# Mutating a nanobody against ribonuclease H

The target is ribonuclease H: MSSACVQRGTTRGACRRAHRAVCELRPDPGAVTATVIAYTDGACSGNPGAGAWAYRLEWPDGTVDEAVGGDVQTTNNREELKAVREALRAVRARVGVDSSWRIVVRTDSMGVINWLTGAWKRKKNLDLYPEIDALVDPRVRFEYVRGHSGEPGNERVDLLAVEETQRMVGARTASGGEP

The starting nanobody, numbered sequentially along its chain: QVQLQESGGGLVMTGGSLRLSCAVSGRTSSVAGVAWFRQAPGKEREFVSGMVFKVNFVYSADSVKDRFTISRDKTKNTVYLQMNSLKPEDTAVYYCAALEKFDMEYFEKESAYDYWGQGTQVTVSS

Co-folded model of the target and the binder:
């Protein structure tokens, strides 16, 4: 079933096994390909402030999974890292450790790239890295996309993160006192 | 201490494909990443596509990202640039370059790269 058509998440992704079946490659120990694209983004109002993470997973069968999570007090960098963690958790939940998969994480965060490659010393958000590092196995590849560059998947997760951030700002104001 | 040798260039028709190779030798353990640059006649050398080996990071210029794919064969210490759907404007000398210290802010900059190959000519004809 993990290689079959699955409808999941907050999106209307199509189940398209027929498209995949026409071009589908058989598993080969030296030439394995089934690729999921994970777009990730984080947003924060006030930094620190209310914020949110978001991901969008595009599966080879045409299924799209989207998720968001809000935080009442956070930073933009923290939500960027949480988005990566949550995306990789969701992919791992579906594909396990199946070596026939490739996982591409696309982010517009220079900080995500630099902290994960070691270009920048990790000084904050230290609680997040052990799990992220464990989830980043040989199947995972990172790609950088410029924010607001017209890349549809990145624009979609930006919208999701911003909308959830705005919802968190509203919830924080309503519960924390007078508007 | 690190040597780079490009190969695979040549003449190809518009719409065709080529695969460039960059063989990395010497102190290869000091190399964090490899990128391809190109220089067309009368133009400045420009970033094309690069990779950093940790976390398999890949980044490509917008003009080529849907047509060119960078990859690595670690067992041969070789980085490849697969160029598909070639256009006349892709005509250039292609150089591979290696860096020892990665920072995304400078990844597209020539000055970030410590070692350079001699270049290989790619000519795309109409």
């Amino acid at each position: 079933m993990s290689s079959a058509c699955v409808q999941r998440g907050t999106t209307r992704g199509a189940c398209r096994r027929a498209h995949r079946a026409v071009c589908e490659l058989r598993p080969d120990p030296g030439a394995v390909t089934a690729t999921v694209i994970a777009y990730t983004d984080g947003a924060c109002s006030g930094n620190p402030g209310a914020g949110a993470w978001a991901y969008r997973l595009e599966w080879p069968d045409g299924t799209v999974d989207e998720a968001v999570g809000g935080d009442v007090q956070t930073t933009n960098n923290r939500e960027e890292l949480k988005a990566v963690r949550e995306a990789l958790r969701a992919v791992r939940a579906r594909v396990g450790v199946d070596s026939s998969w490739r996982i591409v994480v696309r982010t517009d965060s220079m900080g995500v790239i630099n902290w994960l490659t070691g270009a920048w010393k990790r000084k904050k958000n230290l609680d997040l890295y052990p799990e992220i590092d464990a989830l980043v196995d040989p199947r995972v590849r990172f790609e950088y996309v410029r924010g607001h560059s017209g890349e549809p998947g990145n624009e979609r997760v930006d919208l999701l993160a911003v909308e959830e951030t705005q919802r968190m700002v509203g919830a924080r104001t309503a519960s924390g006192g007078e508007p | 201490q690190v040597q780079l040798q490009e190969s695979g260039g040549g003449l190809v028709m518009t719409g065709g494909s080529l695969r460039l190779s960059c063989a990395v030798s010497g102190r290869t353990s000091s190399v964090a990443g490899v990128a391809w640059f190109r220089q067309a006649p009368g133009k400045e050398r420009e970033f094309v596509s690069g990779m950093v080996f940790k976390v398999n990071f890949v980044y490509s210029a917008d003009s080529v990202k849907d047509r060119f794919t960078i990859s690595r064969d670690k067992t041969k210490n070789t980085v490849y640039l697969q160029m598909n759907s070639l256009k006349p404007e892709d005509t250039a000398v292609y150089y591979c370059a290696a860096l020892e210290k990665f920072d995304m802010e400078y990844f597209e900059k020539e000055s970030a790269y410590d070692y350079w190959g001699q270049g290989t000519q790619v000519t795309v004809s109409s």

Nothing here is measured in a lab; the structures and the effect of each mutation come from computational prediction.

## Step 1: F102L

Phe102, in the binder's CDR3, rests against Ile113 and Thr117 on a target helix. With leucine in its place, predicted binding is much weaker, and the nanobody has no reliable placement on the target. Leucine is still hydrophobic, so this patch probably needs the ring's size or flat face. The starting design remains the baseline.

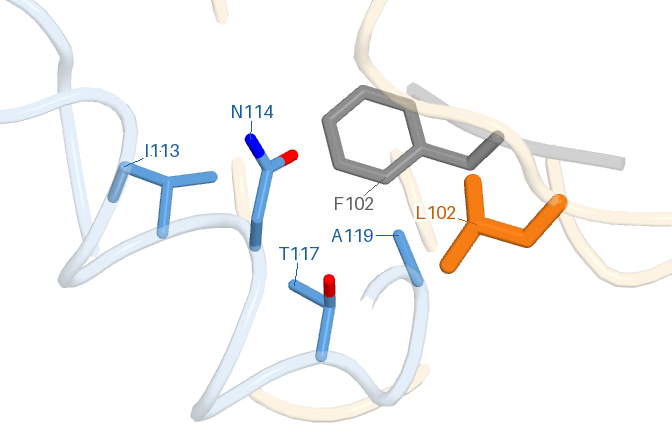
F102L, with the old side chain in gray, the new one in orange, and target residues Ile113, Asn114, Thr117 and Ala119 in blue. In every panel, a dashed line is a polar contact in that particular model; the text counts only contacts that most of the models share.

## Step 2: F57A+F102L

The same leucine now comes with alanine at CDR2 Phe57, whose ring touches the target's Ile113, Phe142, Glu143 and Tyr144. Predicted binding is again far weaker, with no dependable pose. Since F102L does this alone, we learn little about the alanine.

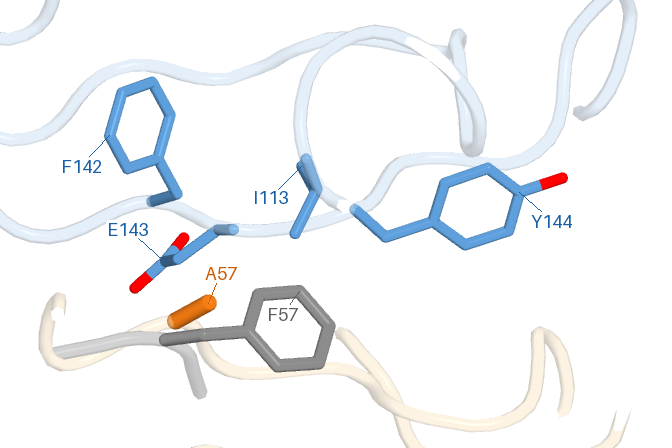
F57A beside target Ile113, Phe142, Glu143 and Tyr144.

## Step 3: K54L+F102M

Lys54 in CDR2 and Phe102 both lean on target Thr117, and the ring also meets Ile113. The pair makes predicted binding much weaker and leaves the complex uncertain. Flexible methionine may be another poor substitute for the ring, though losing the lysine could also matter.

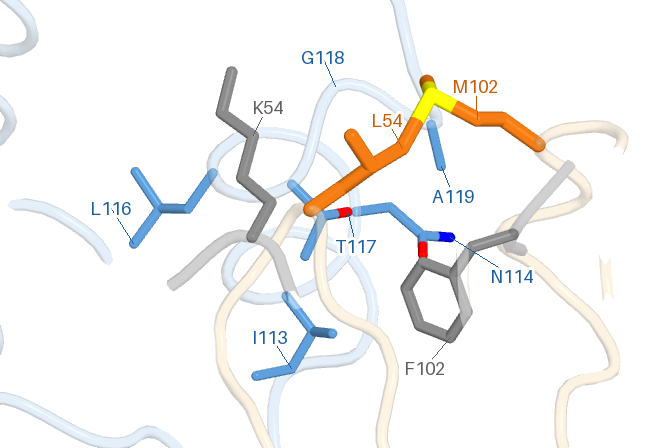
K54L+F102M overlaid on the baseline pose, near target Ile113, Leu116 and Thr117.

## Step 4: G33A+L99A

Neither Gly33 in CDR1 nor Leu99 in CDR3 makes lasting contact with the target. With both changed to alanine, predicted binding is weaker. The alanines make no steady contact either, but binder Val55 trades target Val136 for Thr117, and binder Asp103 loses its hydrogen bond to target Trp120. One or both positions may help shape the binding loops.

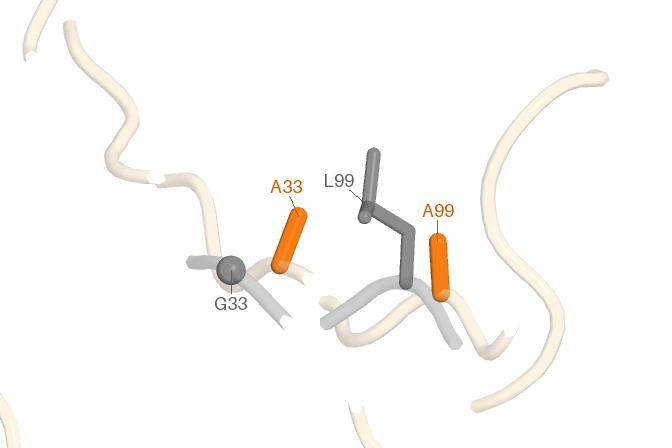
G33A+L99A, with no target residue near enough to draw.

## Step 5: V58Q

Val58 in CDR2 lies against target Arg141 and pairs its backbone with that of target Phe142. Glutamine leaves predicted binding essentially unchanged and is not kept. It preserves both interactions and adds a hydrogen bond to Arg141, which may gain little because water competes for such polar groups.

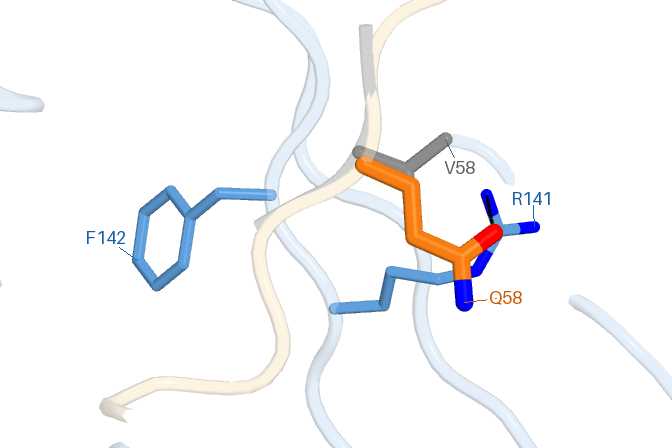
V58Q alongside target Arg141 and Phe142.

## Step 6: K54G+Y59E

In CDR2, Lys54 touches target Thr117, while Tyr59 sits against target Tyr144 and hydrogen-bonds to Arg146. Predicted binding becomes far weaker, and no convincing complex emerges. Glycine may loosen the loop, and glutamate gives up aromatic packing while adding negative charge near the binder's Asp62. Either could be responsible.

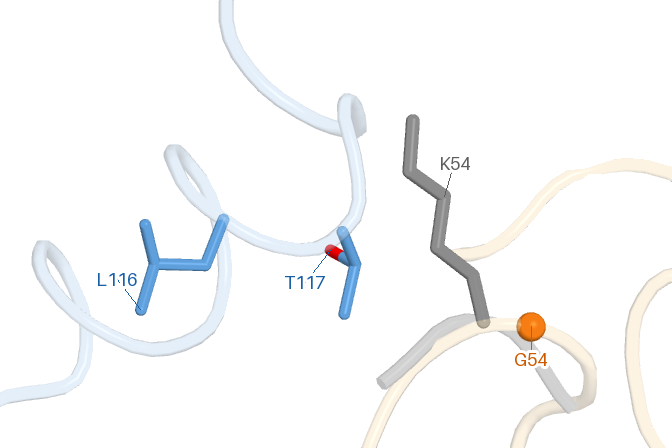
K54G overlaid on the baseline pose, with target Leu116 and Thr117.

## Step 7: V55S+D103V

CDR2 Val55 nestles among the target's Leu116, Val136 and Phe142, and CDR3 Asp103 hydrogen-bonds to its Asn114 and Trp120. The result is much weaker predicted binding, without a trustworthy pose. Both mutations plausibly mismatch their surroundings: serine brings a hydroxyl to a greasy patch, and a valine side chain cannot accept hydrogen bonds.

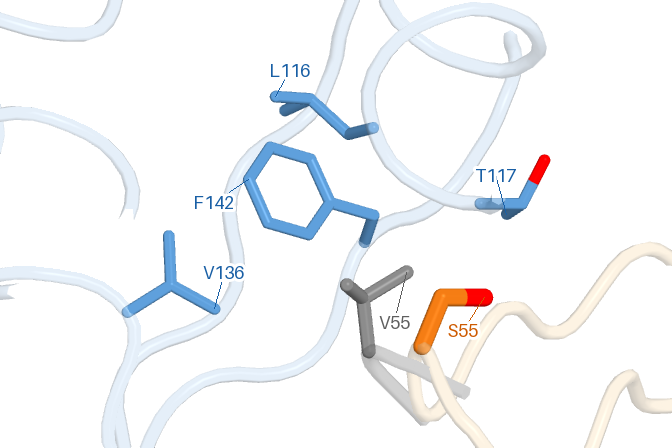
V55S superposed on the baseline pose, among target Leu116, Thr117, Val136 and Phe142.

## Step 8: V52Y+E105I

Val52 in CDR2 contacts target Thr117, whereas Glu105 in CDR3 only grazes target Met110. Predicted binding is far weaker for this pair, and the pose is too uncertain to read. Tyrosine may be too bulky for the valine's space, but its effect cannot be separated from the isoleucine's.

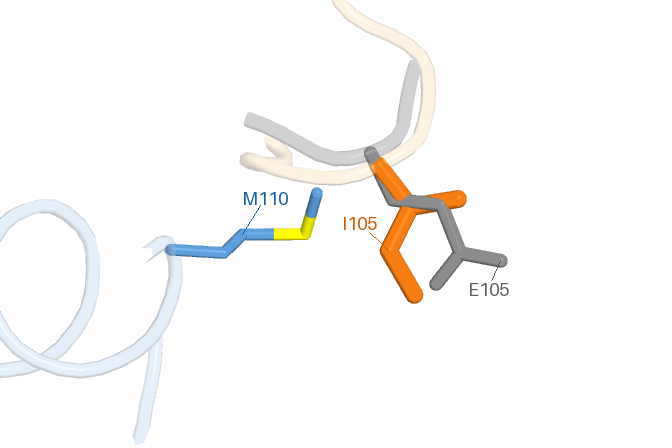
E105I overlaid on the baseline pose, next to target Met110.

## Step 9: V58T+F102L

Threonine replaces Val58, which lies along target Arg141 and Phe142, and leucine replaces the Phe102 ring over target Ile113 and Thr117. Once more, predicted binding is much weaker, with no settled placement. F102L suffices to explain that, and threonine evidently does not rescue it.

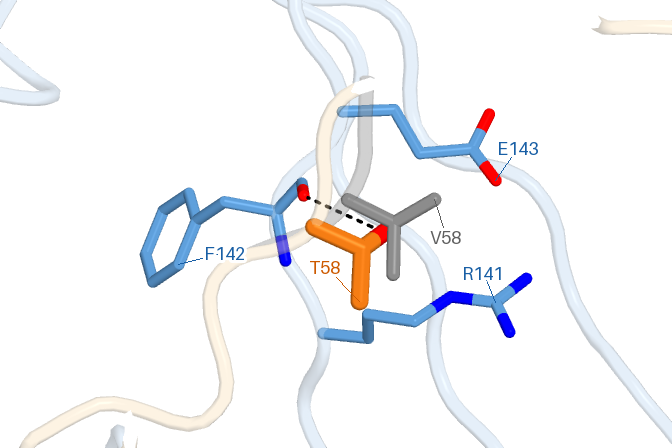
V58T beside target Arg141, Phe142 and Glu143.

## Step 10: L99I+M104F

Within CDR3, Leu99 has no steady target partner, but Met104 fits among the target's Met110, Ile113 and Tyr144, its backbone hydrogen-bonded to Asn114. Predicted binding turns sharply weaker, and the nanobody cannot be placed with confidence. A rigid ring may not fit where methionine can bend, although this step does not isolate it.

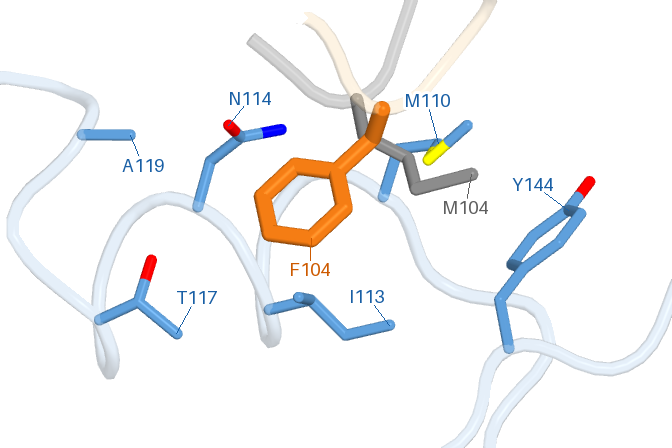
M104F among target Met110, Ile113, Asn114 and Tyr144.

## Step 11: K54V+D103L

Hydrophobic side chains replace Lys54, which touches target Thr117, and Asp103, which hydrogen-bonds to target Asn114 and Trp120. Much weaker predicted binding follows, with no reliable pose. Losing the aspartate's hydrogen bonds is a plausible cause, as in step 7, but the lysine's share is unknown.

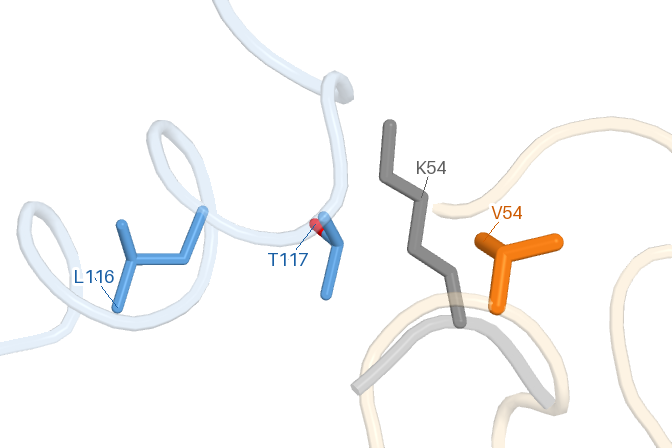
K54V superposed on the baseline pose, near target Leu116 and Thr117.

## Step 12: F57L+Y59H

Two CDR2 side chains shrink: Phe57, which spans target Ile113 and Phe142 through Tyr144, and Tyr59, which meets target Tyr144 and Arg146. Predicted binding is stronger, and this variant becomes the baseline.

Leu57 keeps only Ile113 and Phe142, while His59 stays on Tyr144 without the hydrogen bond to Arg146. Across the interface, binder Glu105 now settles against target Met110. Smaller side chains may let both loops seat better, though the contacts alone do not explain the gain or assign it to either mutation.

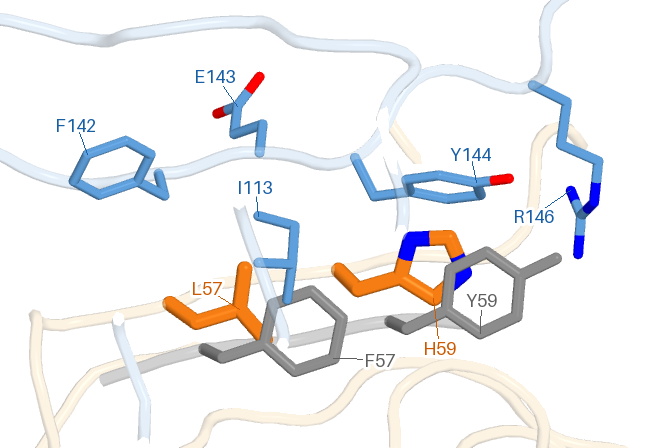
F57L+Y59H with target Ile113, Phe142, Tyr144 and Arg146.

## Step 13: E105R

This mutation reverses the charge of CDR3 Glu105, now resting on target Met110. It makes predicted binding stronger and joins the baseline. Arg105 holds on to Met110 and also reaches target Trp120. Arginine's long chain and flat, positive head suit an aromatic neighbor, so the added packing is a likely reason, perhaps with some cation–π attraction.

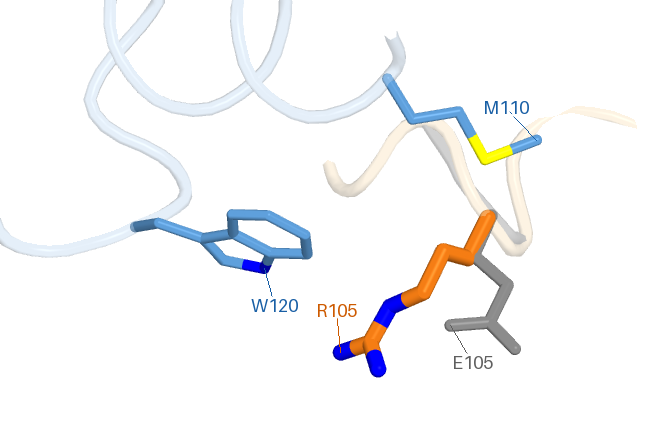
E105R beside target Met110 and Trp120.

## Step 14: L57F+F102I

Leu57, touching target Ile113 and Phe142, reverts to phenylalanine, while Phe102, on target Ile113 and Thr117, becomes isoleucine. Predicted binding is far weaker than the baseline's, with no credible pose. The starting design docks with Phe57, so suspicion falls mainly on yet another nonaromatic residue at 102.

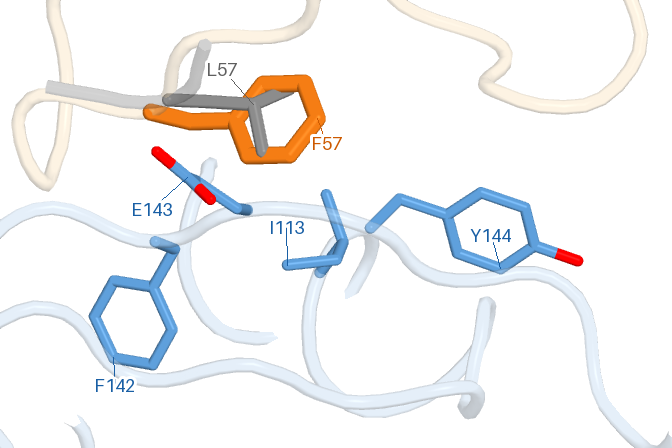
L57F near target Ile113, Phe142, Glu143 and Tyr144.

## Step 15: V55I+L99I

Isoleucine replaces both Val55, in the patch formed by target Leu116, Val136 and Phe142, and Leu99, which has no regular target contact. Predicted binding comes out stronger, and both mutations enter the baseline.

Ile55 keeps the valine's partners, adds target Thr117 and forms a backbone hydrogen bond with Phe142. Ile99 still makes no steady contact. Better filling of the patch is the natural reading, though Ile99 could help indirectly. Its presence here also points toward M104F as the trouble in step 10.

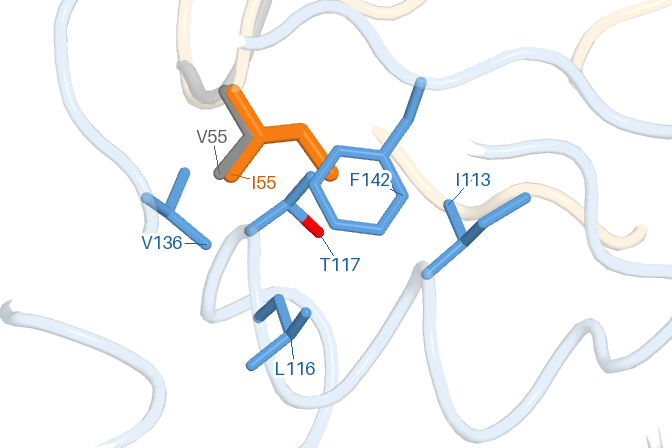
V55I among target Leu116, Thr117, Val136 and Phe142.

## Step 16: M104L+E108Q

In CDR3, Met104 lies among target Met110, Ile113 and Tyr144, and Glu108 forms a salt bridge with target Arg146. Together the mutations give much weaker predicted binding and an unresolved pose. Glutamine lacks the charge for that bridge, and branched leucine may fit poorly in the methionine's space; either or both could matter.

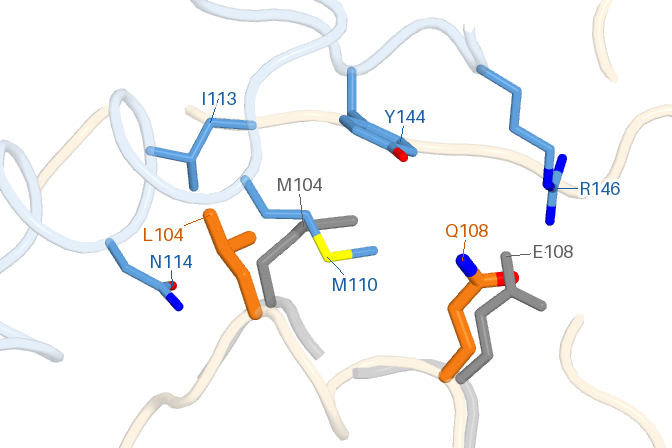
M104L+E108Q overlaid on the baseline pose, with target Met110, Ile113, Tyr144 and Arg146.

## Step 17: I55N+F102L

Ile55 covers target Leu116, Thr117, Val136 and Phe142, and Phe102 still sits on target Ile113 and Thr117. Predicted binding is far weaker, leaving no dependable contacts to inspect. Polar asparagine probably suits the hydrophobic patch badly, but step 1 suggests F102L could account for the loss alone.

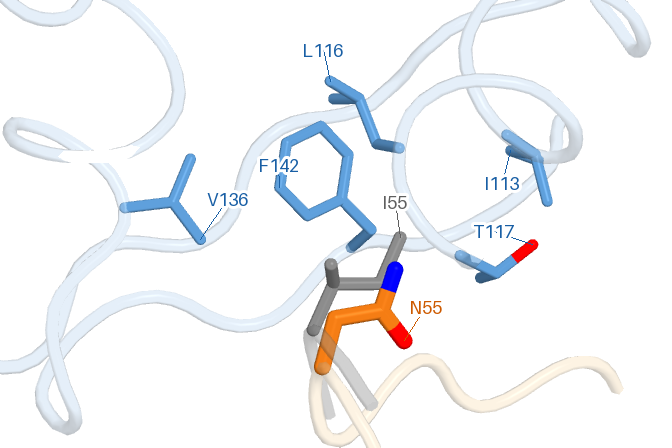
I55N superposed on the baseline pose, near target Leu116, Thr117, Val136 and Phe142.

## Step 18: I55L+L57I

Two CDR2 isomers swap places: Ile55, on target Leu116, Thr117, Val136 and Phe142, and Leu57, on target Ile113 and Phe142. The exchange makes predicted binding much weaker.

Ile57 adds a contact with Thr117, but Leu55 loses Val136 and Phe142, including its backbone hydrogen bond. Between them, binder Asn56 loses its hydrogen bonds to the backbone of target Val140 and Phe142. Where these side chains branch seems to govern how closely CDR2 lies along the target strand.

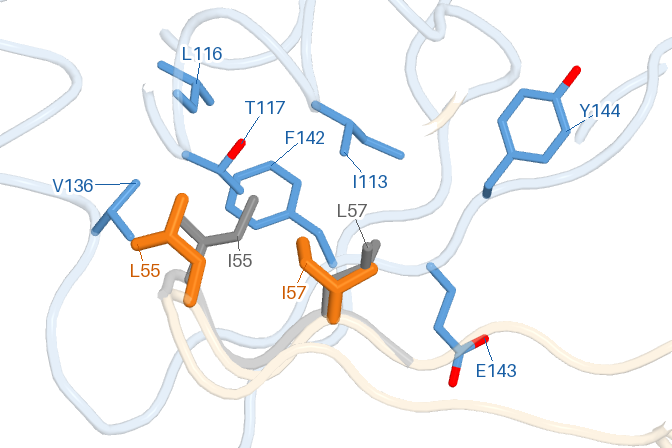
I55L+L57I with target Ile113, Leu116, Thr117, Val136 and Phe142.

## The final design

The best design is the baseline from step 15, carrying V55I+F57L+Y59H+L99I+E105R. Its predicted binding is much stronger than the starting nanobody's, and its interface is modelled with confidence.

Its sequence: QVQLQESGGGLVMTGGSLRLSCAVSGRTSSVAGVAWFRQAPGKEREFVSGMVFKINLVHSADSVKDRFTISRDKTKNTVYLQMNSLKPEDTAVYYCAAIEKFDMRYFEKESAYDYWGQGTQVTVSS

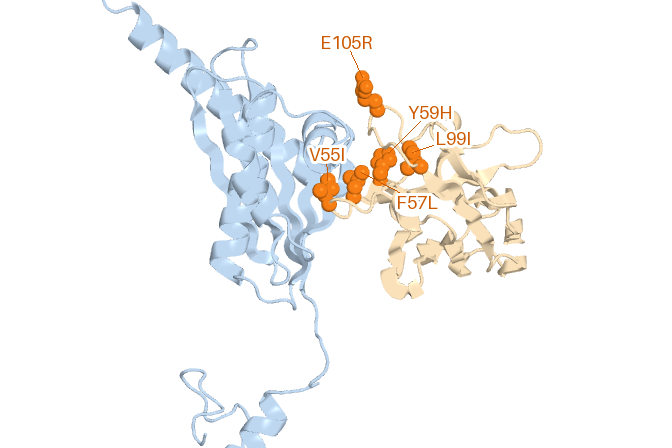
The whole final complex, with the target in pale blue, the binder in pale orange and the mutated side chains as orange spheres.

## What this target wants from a binder

The predictions favor a CDR2 that runs along the target's strand, with binder residues 55, 56 and 58 making backbone hydrogen bonds to target Phe142. Around that pairing, the preferred combination is isoleucine at 55 in the hydrophobic patch, leucine at 57 against target Ile113, and histidine at 59 against target Tyr144. Position 58 accepts valine or glutamine.

In CDR3, they favor phenylalanine at 102 on the target helix and arginine at 105 reaching target Met110 and Trp120, both supported by single mutations. Flexible methionine at 104, hydrogen-bonding aspartate at 103 and CDR2's Lys54 also look worth keeping, although that evidence comes only from paired mutations. Acidic side chains at binder positions 62 and 108 supply the modelled salt bridges to target Arg146.

The predictions argue most clearly against giving up the ring at 102. More tentatively, they disfavor polar residues at 55, hydrophobic ones at 103, bulky rings at 52 or 104, and alanines at 33 and 99 together. Shape deserves as much care as hydrophobicity, since merely exchanging isoleucine and leucine between 55 and 57 makes predicted binding much weaker.